The target was an HPt domain-containing protein from Sinomonas: MTVSEGDHKHPPPGSPLLDPRVLRELAEDVGAPAAASFAREFAGMWPRRRTALARALAHDDADGAMEAVLSMRVSSAMVGARRLEELAAQLETSLRTRGLAGAAPYVEDVEHCGEETAHVLSAQSESGHHPW

The starting binder was an antibody Fv: VH: QITLKESGPTLVKPTQTLTLTCTFSGFSINTVLVSISWIRQPPGKALEWLALITAKGYKYNNPSLKSRLTVTKDTSKNQVVLTMTNMDPVDTATYYCARSVDWTEDHYWGQGTLVTVSS VL: DIQMTQSPSSLSTSVGDRVTITCRASQGIDDVLAWYQQKPGKAPKLLIYEASRLRSGVASRFSGSGSGTDFTFTISSLQPEDVATYFCQQLWSYPYTFGQGTKLEIK

Predicted structure:
């Protein structure tokens, strides 16, 4: 397990980082300030979600890893983070079929995607110039 | 048996580009979940984290240094390379490379190389 | 960026004494903190990770505790070979910032 897993870098081409319609629809329902606060909360929670997954894997905690992945998938869907949602779903499936060994091909991709998502959501919420 | 060694120039003139190489021994730089970081320490001052490159090649740079930093890896030579542009005397420091696996005790540092920036 | 404030900046004490060093993070970092020892002219050496987990091969007189923003590093009985600079690092979010360090001396 040295090189072959290093070639998986991205989700499929059809997965945008963010689907702006999700937060836009939320803003129409509850107001733009509340939607921006929701996006900021997602970004603020990302370090906790990332660490829950990484720690579970390092400590051979299969139940903890699955719980962390499910939390990522659900929260990503709620903010329209489509790429992270898709990666989390792929990781979830691999964990169910291959156990903890199934996580290794996805960990770096998930961590990178989550970092990028959190950065974009945080920057957009602060600037006030966002697509929702 | 895991070792890292920094190599490159020890004296650089202001405005020049610094290139440092970290060479691994006893391990492949593409090992799953292994990250390579660059850290510097000006004489008598605190350590400053500069950049990180992952096994898959994802890169993270300290925002305070923005586009001055480039990190690449050369799998065939088992090396990671740091490039830092527009050097200034305030960049005088000992530069370290280090490997780590998050959430484990897997941490190894090179011995460091002092880079002096002066005319 | 997460600021790590370490105290004291230096400490002089006797062999056999208990040593306590603290780090404070400017925001919560759970337990994602490491402690390092650095001797003059040498690279830092990891002693403790995840705030309280002792690295294999590190003497049991070293320990760490804390969560959230306040962290403590302890040497239960100072030995002559423990003269060094000690510092913490948060690994919660990029950039992975370091504390300013604590220089530990005997006498």
């Amino acid at each position: 397990m040295t090189v072959s897993e290093g070639d998986h870098k991205h989700p499929p081409p059809g997965s945008p980082l963010l689907d702006p319609r999700v937060l836009r629809e939320l803003a129409e329902d509850v107001g733009a300030p509340a939607a921006a606060s929701f996006a900021r909360e997602f970004a603020g929670m990302w370090p906790r979600r990332r660490t829950a997954l990484a720690r579970a894997l390092a400590h051979d905690d299969a139940d903890g890893a699955m719980e962390a992945v499910l939390s990522m998938r659900v929260s990503s869907a709620m903010v329209g983070a489509r790429r992270l949602e898709e990666l989390a779903a792929q990781l979830e499936t691999s964990l169910r079929t291959r156990g903890l060994a199934g996580a290794a091909p996805y960990v770096e991709d998930v961590e990178h995607c989550g970092e990028e998502t959190a950065h974009v959501l945080s920057a957009q919420s602060e600037s006030g110039h966002h697509p929702w | 048996q895991i070792t890292l060694k920094e190599s490159g120039p020890t004296l650089v003139k202001p405005t020049q580009t610094l290139t440092l190489t970290c060479t691994f021994s006893g391990f492949s730089i593409n090992t799953v979940l292994v990250s390579i970081s660059w850290i510097r320490q000006p004489p008598g001052k605190a350590l400053e984290w500069l950049a990180l490159i992952t096994a898959k090649g994802y890169k993270y740079n300290n925002p305070s240094l923005k586009s001055r930093l480039t990190v690449t890896k050369d799998t065939s030579k088992n090396q990671v390379v740091l490039t830092m542009t527009n050097m200034d005397p305030v960049d005088t420091a000992t530069y370290y490379c280090a490997r780590s696996v998050d959430w484990t005790e897997d941490h190894y540092w090179g011995q460091g190389t002092l880079v002096t920036v002066s005319s | 960026d997460i600021q790590m404030t370490q105290s004291p900046s230096s400490l002089s004490t006797s062999v056999g004494d208990r040593v306590t060093i603290t780090c404070r993070a400017s925001q919560g970092i759970d337990d994602v903190l490491a402690w390092y020892q650095q001797k003059p002219g040498k690279a830092p050496k990891l002693l403790i990770y995840e705030a309280s987990r002792l690295r294999s091969g590190v003497a049991s007189r070293f320990s760490g505790s804390g969560s959230g923003t306040d962290f403590t590093f302890t040497i239960s009985s100072l030995q002559p070979e423990d003269v060094a600079t000690y510092f913490c690092q948060q690994l919660w979010s990029y950039p992975y910032t370091f504390g300013q360090g604590t220089k530990l001396e005997i006498k």

Numbering runs sequentially along each chain; binder residues are marked VH or VL, and unmarked residues are the target's. The site was largely helical. VH CDR-H2 faced the acidic Glu108, Asp109 and Glu115, while VH CDR-H3 and the VL loops met a basic stretch from Pro47 to His59. The structures were computed, not measured, as was each judgment of whether a swap strengthened, weakened or maintained binding. Each variant was built on and compared with the baseline, the best design so far.

VH Tyr58Asp replaced a CDR-H2 ring that lay against Glu108, Asp109 and His112 and hydrogen-bonded to Asp109. The variant was expected to be a much weaker binder. It could not be placed reliably on the target, probably because it gave up ring packing and brought negative charge to an acidic surface.

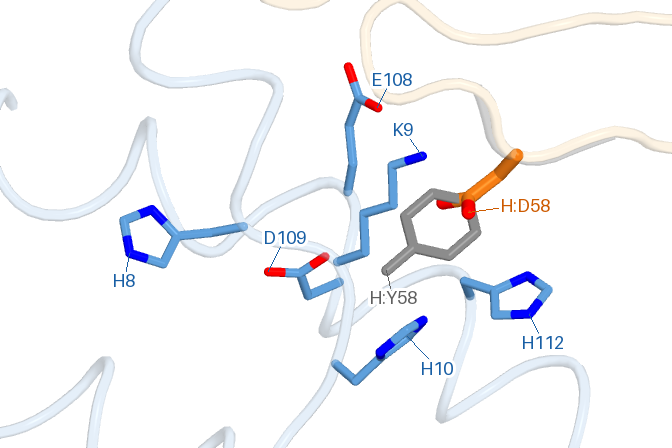
VH Tyr58Asp is overlaid on the baseline pose, with the old side chain gray, the new one orange, and target residues including Glu108, Asp109 and His112 blue. Dashes in these pictures mark polar contacts in a single prediction; the discussion ignores those that don't recur across predictions.

VH Tyr58Asn exchanged the same ring for a neutral amide. A much weaker binder was again expected, and no dependable pose emerged. Charge alone therefore could not explain both results, which pointed to the loss of the tyrosine itself.

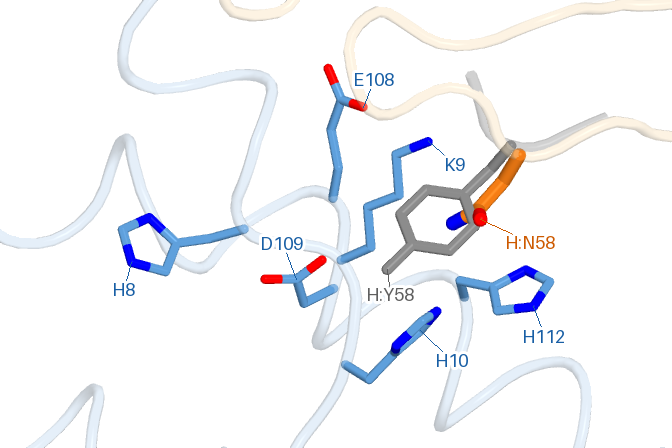
VH Tyr58Asn is overlaid on the baseline pose beside Glu108, Asp109 and His112.

VH Thr31Tyr enlarged a CDR-H1 residue that had no consistent target contact. This variant was expected to be a weaker binder. Its placement was uncertain, and the contacts offered no explanation.

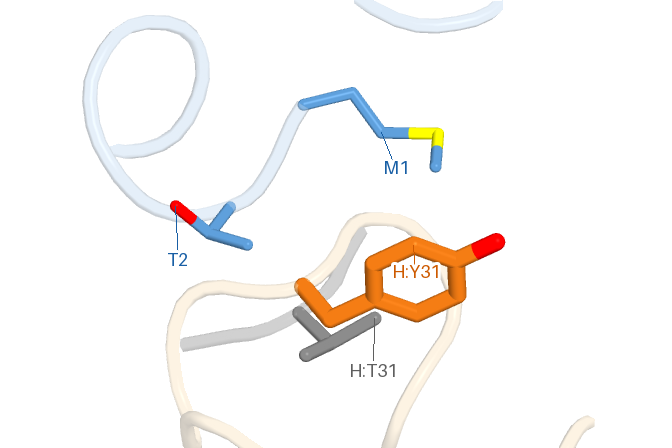
VH Thr31Tyr is overlaid on the baseline pose near Met1 and Thr2.

VL Leu91Glu altered a CDR-L3 residue that only grazed Arg50. The prediction was a much weaker binder, with no reliable pose. Despite the nearby arginine, a charge may have been poorly tolerated where leucine helped pack the loop.

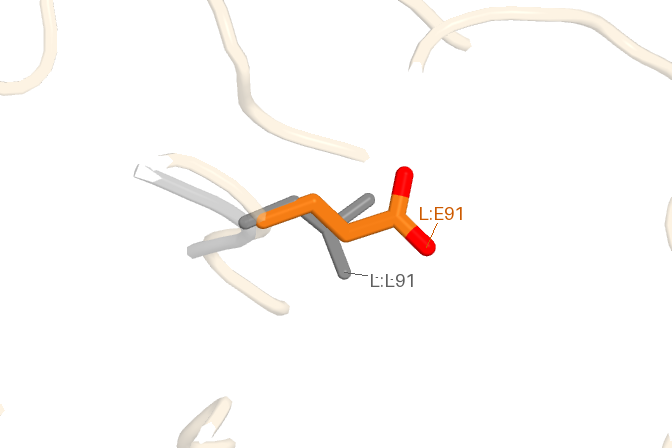
VL Leu91Glu is overlaid on the baseline pose, with no target residue near enough to be drawn.

VH Lys56His/Tyr58Ala changed the CDR-H2 tyrosine together with a lysine that formed a salt bridge to Asp109, rested on Glu108 and hydrogen-bonded to the backbones of His8 and Pro105. The pair was expected to give a much weaker binder. No trustworthy pose was found, and since losing the tyrosine might have sufficed, the lysine's share remained unknown.

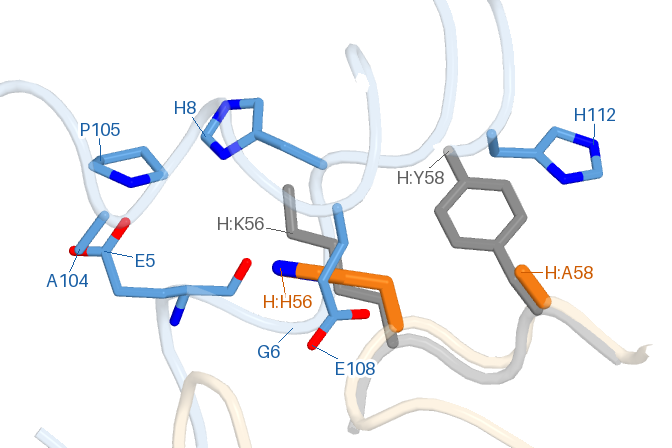
VH Lys56His/Tyr58Ala is overlaid on the baseline pose near His8, Pro105, Glu108 and His112.

VH Thr54Arg replaced a CDR-H2 threonine that hydrogen-bonded to Glu108. Expected to be a much stronger binder, this variant became the baseline. The arginine lay along Glu108 and formed a salt bridge with Glu111, so its length and positive charge probably suited the acidic patch. Elsewhere, VH CDR-H1 gained contacts with Thr2 and Val3, and VL Asp30 lost its salt bridge to Arg55.

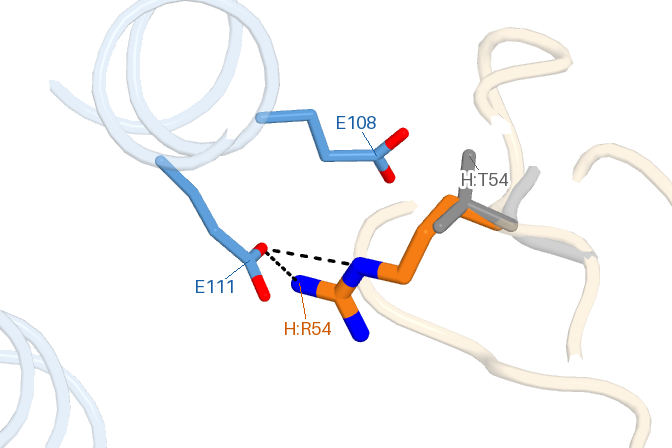
VH Thr54Arg is shown with Glu108 and Glu111.

In VH Val32Thr/VL Asp30Phe, the valine had touched Met1, Thr2, Val3 and Ala104, and the aspartate had paired with Arg48. A weaker binder was expected. The pose shifted, placing the threonine against Val107 and the phenylalanine against Arg40, Ala43, Gly44 and Ser122, while VL Asp31 parted from Arg55. Lost salt bridges plausibly outweighed the new packing, although neither swap was tested alone.

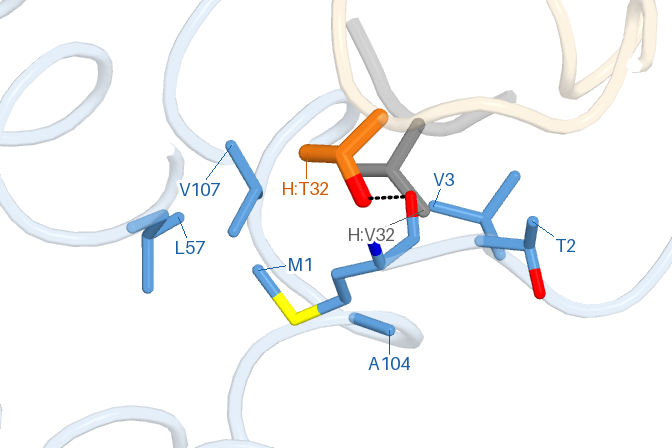
VH Val32Thr is shown with Met1, Thr2, Val3, Ala104 and Val107, the old binder overlaid on the new pose.

VH Ile29Leu/VL Trp92Leu changed a CDR-H1 residue without lasting target contact and a CDR-L3 tryptophan that rested on Pro47, Arg48 and Thr51. The result was expected to be a stronger binder, and both swaps were carried forward. VH Leu29 still made no steady contact, while VL Leu92 retained the packing on Pro47 and Arg48 and a backbone hydrogen bond to Arg50. VL Gly28 and VL Asp30 gained contacts with Arg48, though VH CDR-H1 lost those with Thr2 and Val3. The smaller side chain may have let VL settle closer, but the credit could not be divided.

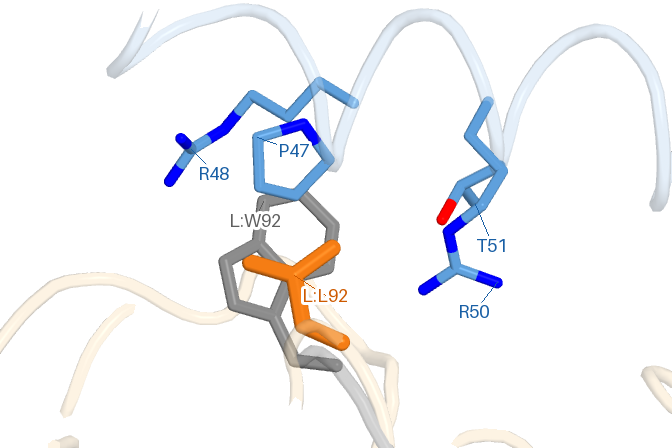
VL Trp92Leu is shown with Pro47, Arg48, Arg50 and Thr51.

VH Arg54Ser/Ala55Lys replaced the arginine paired with Glu111 and an alanine whose backbone bonded to Glu108. This combination was expected to make a weaker binder. Serine hydrogen-bonded to Glu108, as threonine had, and the lysine merely brushed that residue. Losing the salt bridge and the backbone bond was the likely cost.

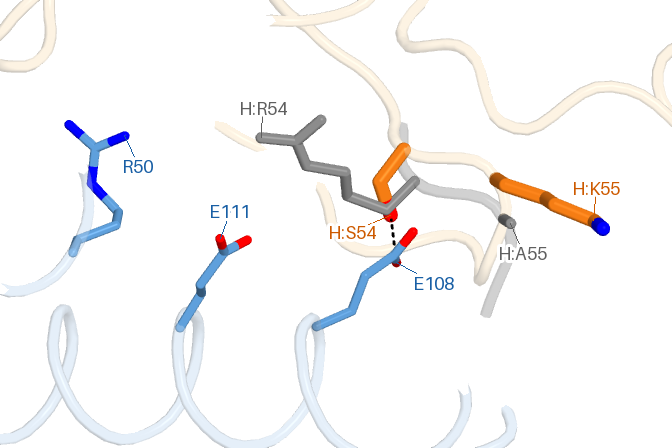
VH Arg54Ser/Ala55Lys is shown with Arg50, Glu108 and Glu111.

VH Tyr60Thr/VL Tyr94Leu exchanged two rings beside Glu115. The VH ring also touched Val3 and Glu111, while the VL ring touched Met1 and hydrogen-bonded to Glu111. The variant was expected to be a weaker binder. Threonine made no persistent contact and leucine kept only Glu115, suggesting that this edge of the site favored tyrosine's reach and hydroxyl group.

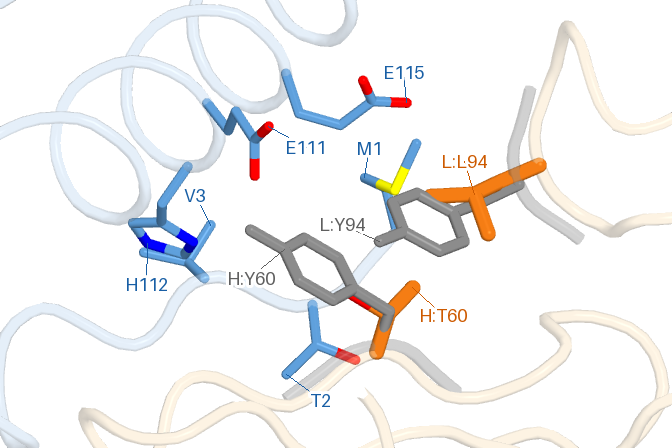
VH Tyr60Thr/VL Tyr94Leu is shown with Met1, Val3, Glu111 and Glu115.

VL Arg53Lys altered a CDR-L2 residue in marginal contact with His59. Predicted binding was about the same, and the baseline stood. Lysine likewise skimmed His59, as seemed reasonable for a charge-conserving swap at the rim.

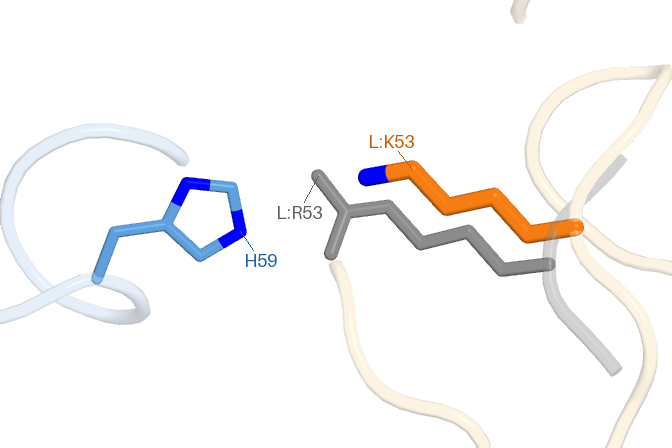
VL Arg53Lys is shown with His59.

VH Arg54Gln/Gly57Asp changed the partner of Glu111 and a glycine that lightly touched Gly6, Asp7 and Glu108. A much weaker binder was expected, and its pose was unresolved. Removing a positive charge and adding a negative one probably opposed the acidic patch, though the loop may also have needed glycine's flexibility.

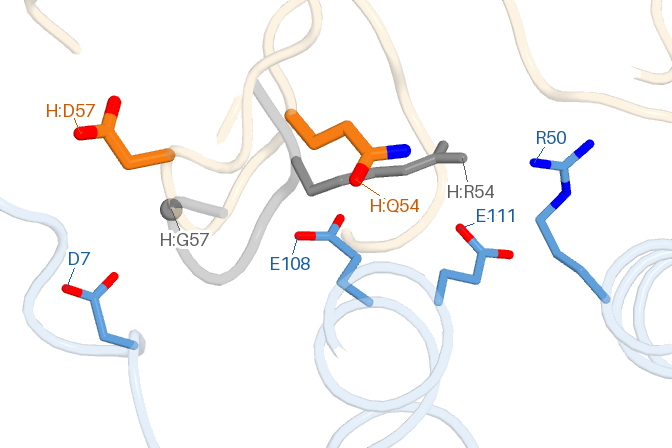
VH Arg54Gln/Gly57Asp is overlaid on the baseline pose near Asp7, Arg50, Glu108 and Glu111.

VH Leu33Asn/Lys56Glu replaced a leucine lying against Val107 and the lysine paired with Asp109. This variant was expected to be a much weaker binder. In a shifted pose, the asparagine scarcely reached Ala54, Leu57 and Val107, while the glutamate paired with Lys9 but sat close to Glu108 and Asp109. Repulsion and lost hydrophobic packing could both have contributed.

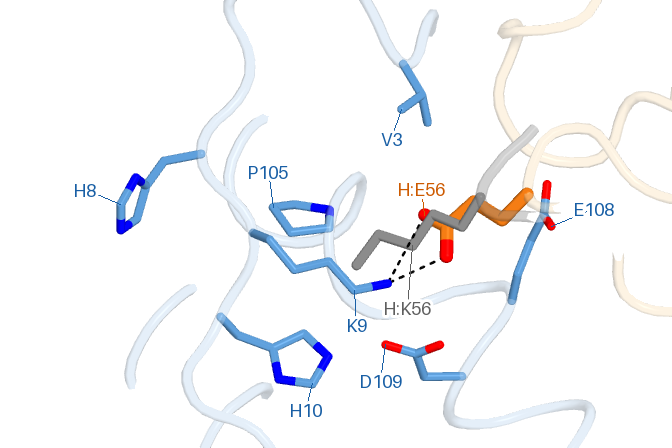
VH Lys56Glu is shown with Lys9, Pro105, Glu108 and Asp109.

VH Asn61Leu changed a CDR-H2 residue that touched Thr2 and shared a backbone hydrogen bond with it. A comparable binder was expected, and the swap was not kept. Leucine had no stable target contact, so the link to Thr2 apparently mattered little.

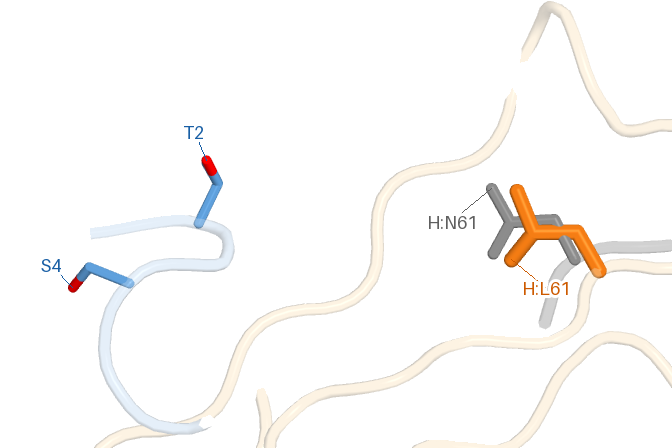
VH Asn61Leu is shown with Thr2 and Ser4.

VH Asn61Ser/Trp103Met altered the same asparagine and a CDR-H3 tryptophan that covered Thr51, Ala54 and Arg55. The variant was expected to be a stronger binder and became the baseline. Serine made no regular contact, while methionine covered the same residues as tryptophan. Its flexible chain may have fitted the helix better, but the contacts did not explain the gain, and neither swap was isolated.

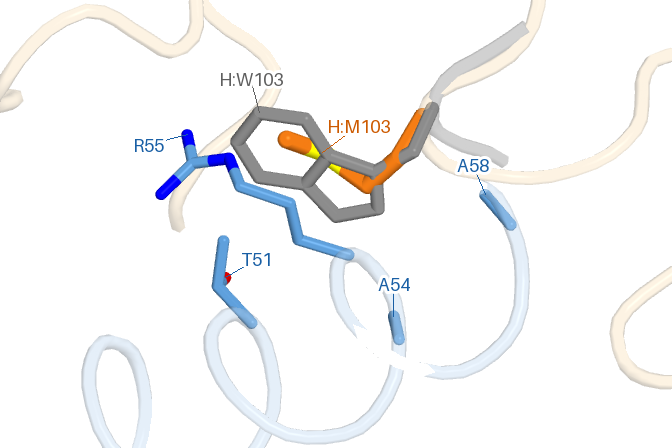
VH Trp103Met is shown with Thr51, Ala54, Arg55 and Ala58.

The best design overall, expected to be a much stronger binder than the start, carried VH Ile29Leu/Thr54Arg/Asn61Ser/Trp103Met and VL Trp92Leu: VH: QITLKESGPTLVKPTQTLTLTCTFSGFSLNTVLVSISWIRQPPGKALEWLALIRAKGYKYSNPSLKSRLTVTKDTSKNQVVLTMTNMDPVDTATYYCARSVDMTEDHYWGQGTLVTVSS VL: DIQMTQSPSSLSTSVGDRVTITCRASQGIDDVLAWYQQKPGKAPKLLIYEASRLRSGVASRFSGSGSGTDFTFTISSLQPEDVATYFCQQLLSYPYTFGQGTKLEIK

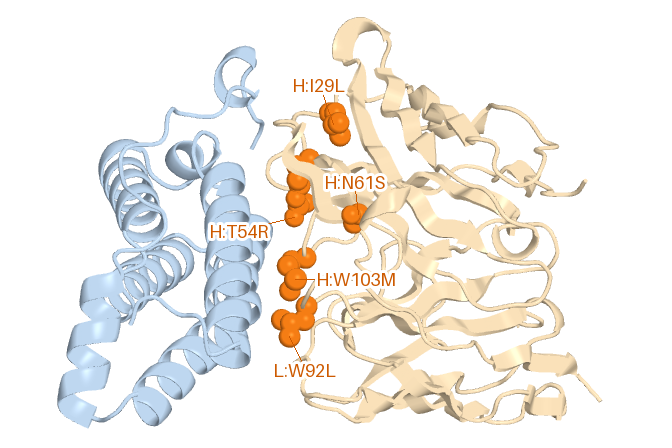
The final complex is shown with the target pale blue, the binder pale orange, and side chains that differ from the start as orange spheres.

Against the acidic helix, the predictions favored long, positive side chains and tyrosine rings. Single swaps gave the clearest support to VH Arg54, which paired with Glu111, and VH Tyr58, which covered Glu108, Asp109 and His112. Combined swaps suggested keeping VH Lys56 beside Asp109, VH Tyr60 and VL Tyr94 beside Glu111 and Glu115, and hydrophobic VH Val32 and VH Leu33 near Val107.

Against the basic stretch, the favored design placed VL Asp30 at Arg48, VL Asp31 and VL Glu50 at Arg55, and VH Asp102 at Arg50. It also used nonpolar side chains smaller than tryptophan, VL Leu92 and VH Met103, although each arrived with another swap. The predictions disfavored small replacements for VH Tyr58, tyrosine at VH position 31, glutamate at VL position 91, and variants that added acids to VH positions 56 to 58 or gave up salt bridges to the target's arginines.